# Substitutions in a minibinder against a DUF1840 protein

The target is a DUF1840 domain-containing protein from Burkholderiales.

Target sequence: MKSEVSPMTFKFKSQATSDLLMLSAHAQALLQHIGKSSDAKGILTPEEMPAALSALKSLPGEEPPAPQATDGDGPEIDPPDEVAIDLRRRAWPLIQMIEAAHAAKEPIVWGV

Starting binder sequence: SPAEAAAIAAASARRGNKIIDDLVAEGYPRLSVYSLMLAVLDVRGISPKNVSEADARAVLREMRRILRKEFGKPQ

Computed backbone of the complex, before any changes:
């Protein structure tokens, strides 16, 4: 057995916007973060989108470095390991897609 | 220095934006192009804040290869 198992990428589709292509490992991590199965196919409904946006937007490592209080009220002592930093950068295109789909009241599907 | 880092990051952002704009002009979906660029940079160990011209050419070449496989060659 030598081969890679497809799919190498996930393709998210919505009537609201163009397709979003993402490496499978990153797509699976983001889907798990928003409470979806990491299965190869699924759906995100408009009703689920506000919670998904909130979860994705709470990932640490966004562009503007907010001042991090170190008083113990600044929750992030360490950046989450490099995975979460990667996840934050990977999340931006999915956030854009979800915002457009939510405004249009269209679902997002993958694997189909 | 912070000023030098900012200048390097700005040049890198321009190169990244040109990659995106060129591929979108070829007909590929913008969100897919952006997501794939980040992935190719990461796999190659290239910081998005420090992309040389040679890096940009290599990334663009690899992205074209993948996009043609996933979406076909646009007309």

All structures and binding effects described here are predicted by computation, not measured.

Step 1. If A39E and F71N go ahead, the parent, here the starting design, is predicted to remain the better binder. Its A39 rests against target L23, and F71 against target K11 and L21. The variant has no reliable pose, possibly because both nonpolar contacts turn polar.

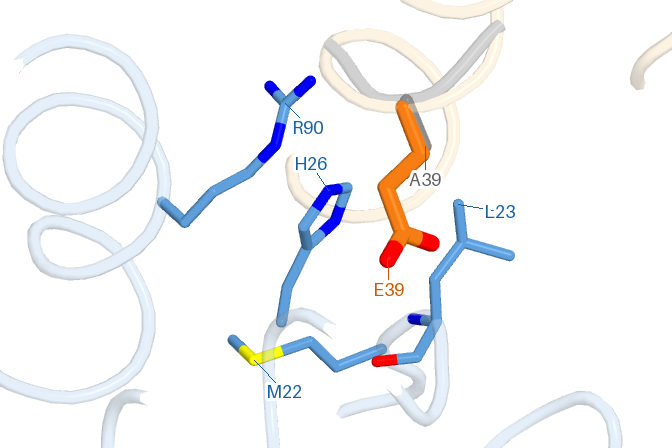
A39E near target L23, H26 and R90, with the old side chain gray, the new one orange and target residues blue. Throughout, dashed lines are the polar contacts of just the one model drawn; the text follows the consensus of the predictions, so the two can differ.

Step 2. As for L31N with K49Y, the binder ends up with weaker predicted binding. L31 lies against target W92, P93, Q96 and M97, whereas K49 has no stable partner. The variant cannot be placed with confidence, but asparagine seems poorly suited to that largely hydrophobic patch.

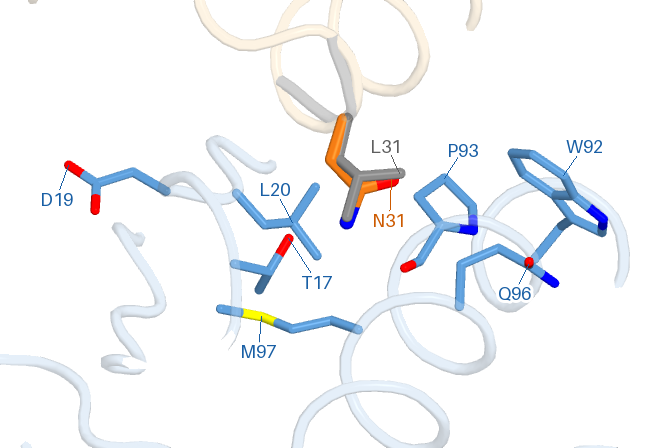
L31N near target W92, P93, Q96 and M97.

Step 3. With L36V and K49Y, predicted binding goes up, and this variant becomes the parent. In a shifted pose, V36 packs against target L21, which L36 only grazes, and Y49 hydrogen-bonds to target R89. Either contact may contribute. That tyrosine is tolerated here also casts suspicion on L31N in step 2.

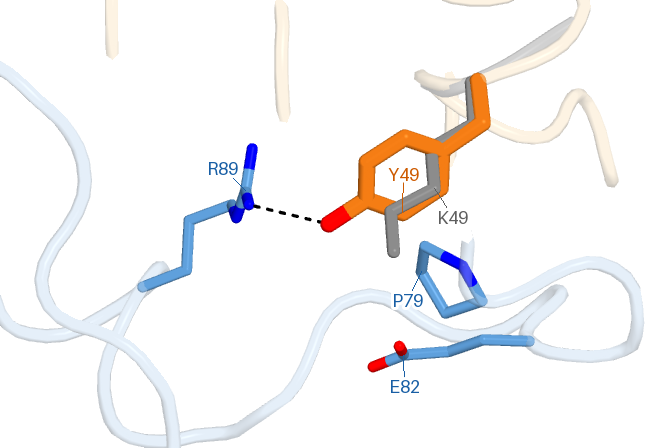
K49Y near target P79, E82 and R89.

Step 4. The computed verdict on L31I with V36F is greatly reduced binding. Both substitutions alter hydrophobic contacts, L31 around target W92 and V36 at target L21, and no dependable pose results. Branching or bulk may be at fault, since both new side chains remain nonpolar.

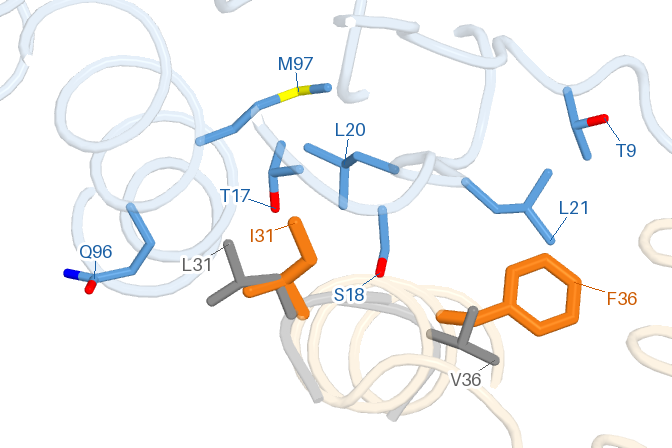
L31I and V36F near target L20, L21, Q96 and M97.

Step 5. Should the binder carry P29K, its affinity is expected to fall sharply. P29 meets target S18 from the loop before binder helix 2. The variant's placement is uncertain, but proline restricts the backbone, and lysine may loosen a turn that positions this helix.

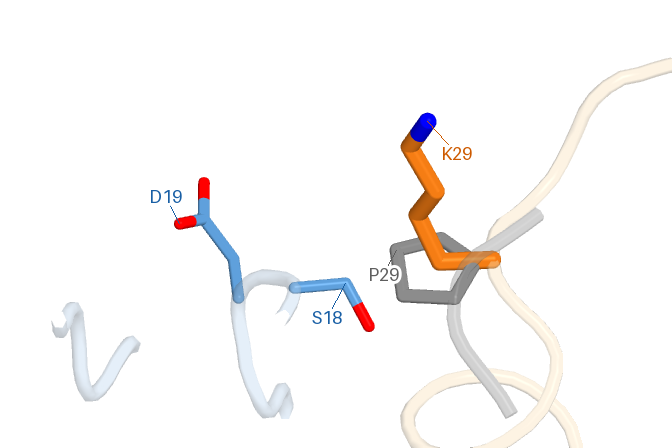
P29K near target S18 and D19.

Step 6. If L38V and F71H are made, the parent is predicted to be much the better binder. The pose shifts, and V38 touches target R89 and R90 where L38 touches I85 and R89. H71 gives up the phenylalanine's contacts with target D19 and L21, while binder E70 loses its backbone hydrogen bond to target K11. The end of binder helix 3 appears to lose its grip.

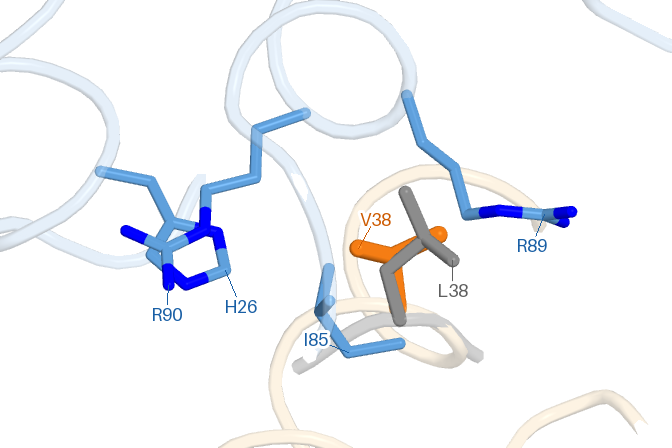
L38V near target I85, R89 and R90.

Step 7. As for D42I, the modelled binder ends up binding far worse. D42 forms a salt bridge with target R90 and a hydrogen bond with target H26. An isoleucine side chain can supply neither, which probably explains why no convincing pose emerges.

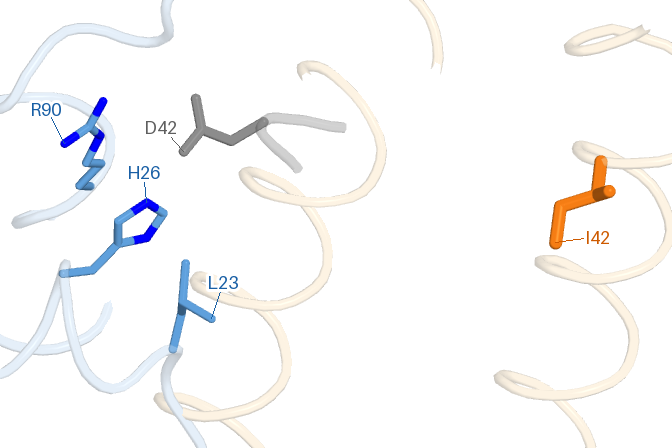
D42I near target L23, H26 and R90.

Step 8. What happens to predicted binding with V43E is that it rises, and the substitution is carried forward. V43 only brushes target P7 and L23, and E43 only L23. Elsewhere, binder I66 gains contact with target L23, and binder F71 with target K11. Glutamate may suit this peripheral site, but it forms no salt bridge to the target, so the benefit looks indirect.

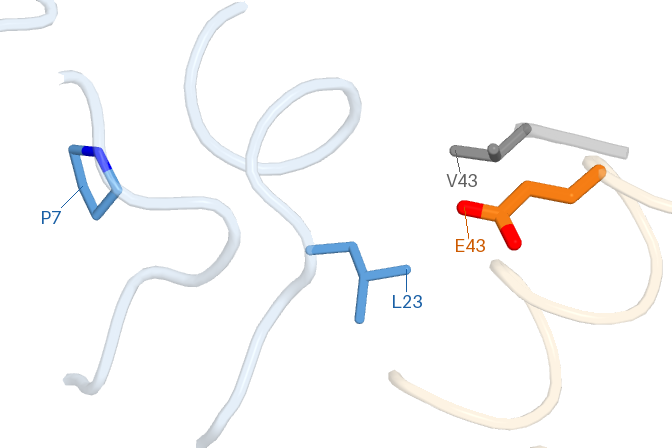
V43E near target P7 and L23.

Step 9. The verdict on L31I with F71A is reduced predicted binding. I31 meets target L20 instead of W92, Q96 and M97. A71 scarcely reaches target K11 and L21, which the phenyl ring covers along with D19. Either loss of packing could account for the decline.

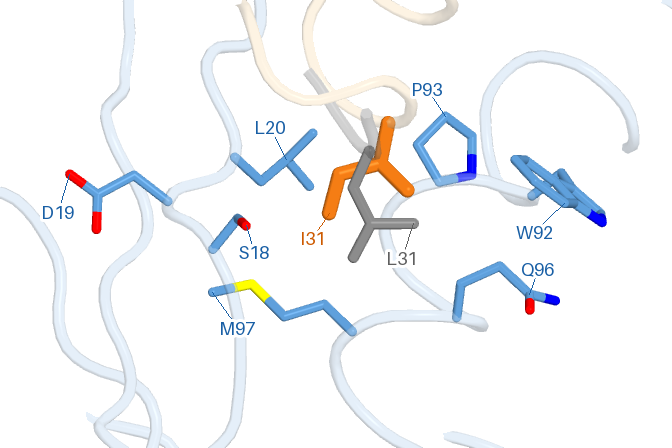
L31I near target L20, W92, Q96 and M97.

Step 10. Should the binder carry E43F, its computed affinity falls. The ring finds no lasting partner, where glutamate at least skims target L23. As the pose shifts, binder L38 and P48 leave target I85, and binder D42 loses its hydrogen bond to target H26. The added bulk apparently disturbs other contacts without providing its own.

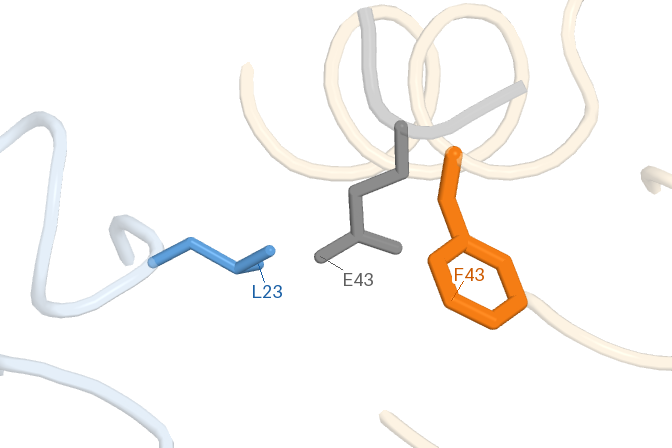
E43F near target L23.

Step 11. If E70Y goes ahead, the parent is expected to be the better binder by far. Y70 keeps the backbone hydrogen bond to target K11 and the packing against L21, but merely rests on target T9, to which glutamate hydrogen-bonds. The bond from binder D42 to target H26 also disappears. Aromatic packing seems a poor replacement for these polar contacts.

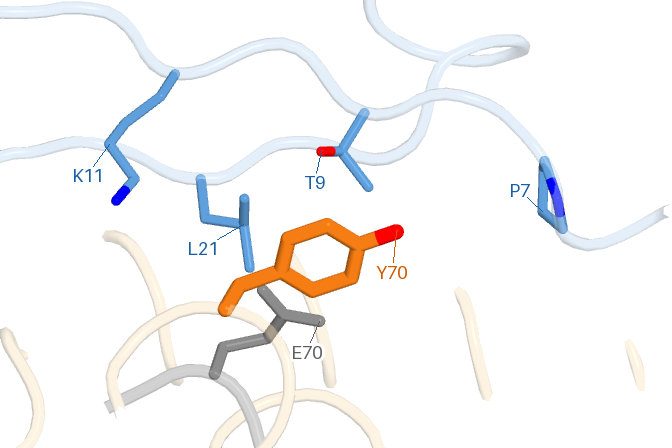
E70Y near target T9, K11 and L21.

Step 12. As for A5D, the binder is predicted to bind about as well as before, and the parent is retained. Neither residue at this helix 1 position makes a persistent target contact, so the added charge presumably matters little.

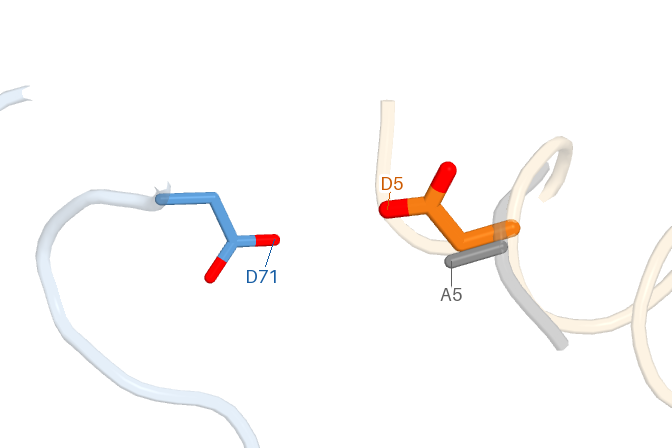
A5D shown with target D71.

Step 13. With P29D and L31K, modelled binding goes down. D29 replaces proline's packing against target S18 with a hydrogen bond. K31 also bonds to S18 and touches target L20, abandoning W92, Q96 and M97, while binder F71 loses target D19. The new hydrogen bonds apparently fail to repay the lost packing or loop rigidity.

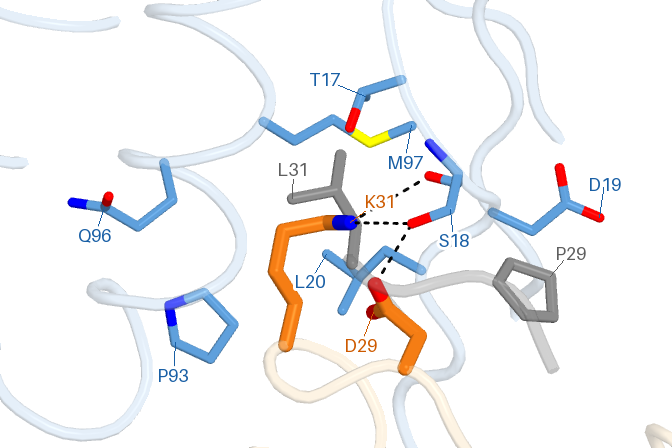
P29D and L31K near target S18, L20, Q96 and M97.

Step 14. The predicted verdict on S35D is severely reduced binding. S35 hydrogen-bonds to the backbone of target L21 and sits against target P93. Aspartate yields no trustworthy pose, plausibly because it forces a larger, charged group into a space suited to a hydroxyl.

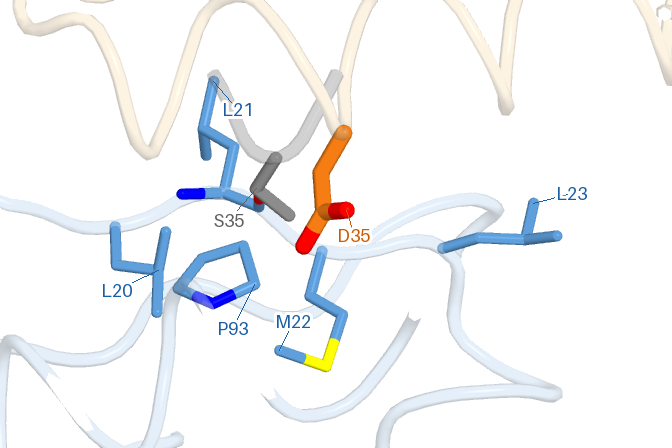
S35D near target L21, M22 and P93.

Step 15. Should the binder carry Y34N and S35V, its predicted affinity drops steeply. The substitutions remove a ring lying against target W92 and P93 and the hydroxyl at the target L21 backbone. Both losses could matter, but they are not separated here, and the variant's pose is unresolved.

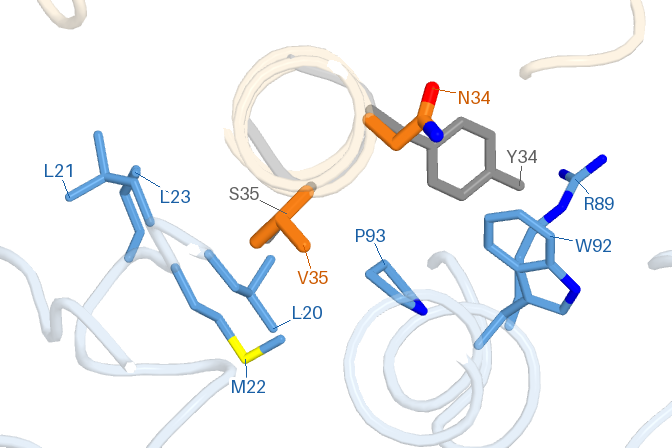
Y34N and S35V near target L21, W92 and P93.

Step 16. If E4D and L31Y are introduced, the parent is computed to bind far better than the variant. Position 4 has no regular target contact in either. Y31 retains target W92 and Q96 but trades M97 for P93, which binder S35 no longer touches. Crowding by the ring is the likelier cause, though it is not tested alone.

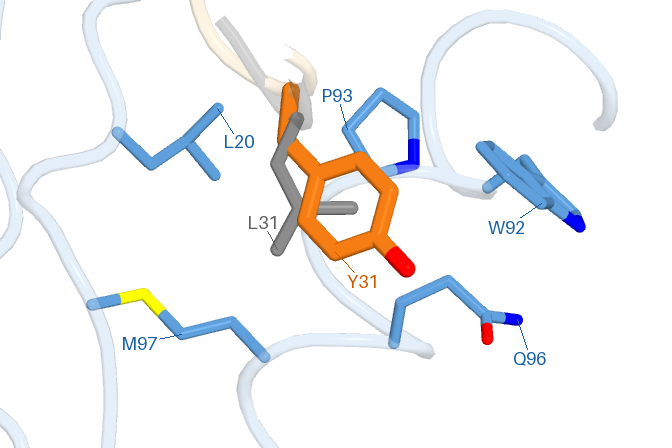
L31Y near target W92, P93, Q96 and M97.

Step 17. As for L38R with F71M, predicted binding ends up weaker. Where leucine packs against target I85 and R89, arginine brings a like charge close to R89, probably repelling it. M71 keeps target L21 but loses K11 and D19. The pose shifts, also separating binder P48 from target I85 and binder I66 from target L23.

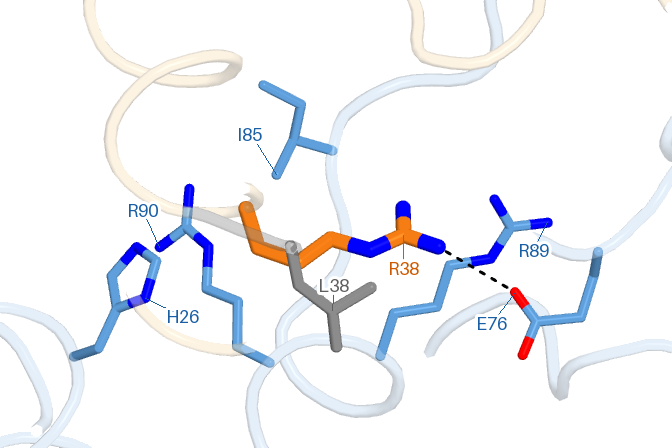
L38R near target I85, R89 and R90.

Step 18. With A39G and L67I, computed binding goes up, and both substitutions enter the parent. G39 only lightly touches target L23 and H26, where alanine packs against L23, and position 67 still just grazes target L21. The pose shifts and binder L38 leaves target I85. These contacts do not explain the gain.

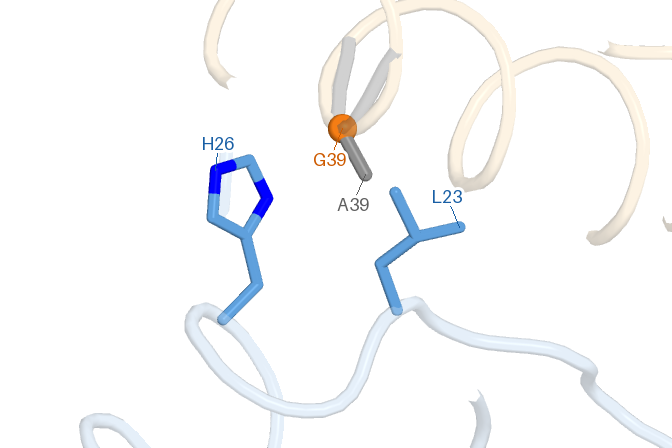
A39G near target L23 and H26.

Step 19. The verdict on V36D is a large reduction in predicted binding. V36 nestles against target L21 and L23. The variant has no credible pose, consistent with the cost of stripping water from a carboxylate beside two leucines.

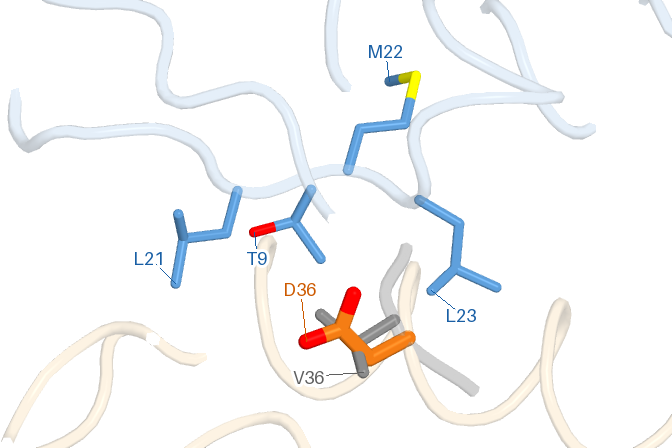
V36D near target L21, M22 and L23.

The best design of the series carries L36V, A39G, V43E, K49Y and L67I. It is predicted to bind far better than the starting design, through a confidently modelled interface.

Final binder sequence: SPAEAAAIAAASARRGNKIIDDLVAEGYPRLSVYSVMLGVLDERGISPYNVSEADARAVLREMRRIIRKEFGKPQ

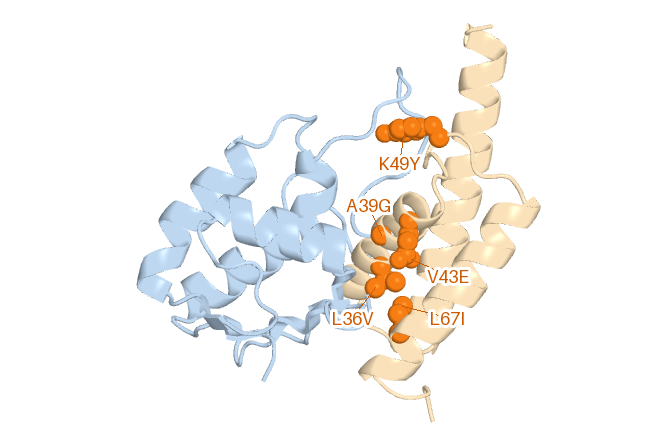
The final complex, with the target pale blue, the binder pale orange and side chains that differ from the start as orange spheres.

Against this target, the predictions favor a closely fitted binder helix 2. Its L31 and Y34 cover the patch around target W92 and P93, S32 and S35 hydrogen-bond to the target backbone at D19 and L21, and V36 meets target L21 and L23. Uncharged L38 lies against target R89, while acidic D42 engages target R90 and H26.

Around this core, the models favor P29 at target S18, P48 at target I85, and Y49, whose ring finally rests on target P80 and V83. From helix 3, hydrophobic I66 meets target M8 and L23, acidic E70 pairs with target K11, and aromatic F71 covers target D19 and L21. Glutamate is preferred at binder position 43, whereas G39 and I67 are supported only as a pair.

The predictions argue against aspartate at binder positions 35 and 36, loss of the acids at 42 and 70, lysine at 29 and phenylalanine at 43. They also discourage replacing L31, Y34, L38 or F71, even with other nonpolar residues at 31, 38 and 71, although that evidence comes entirely from paired substitutions.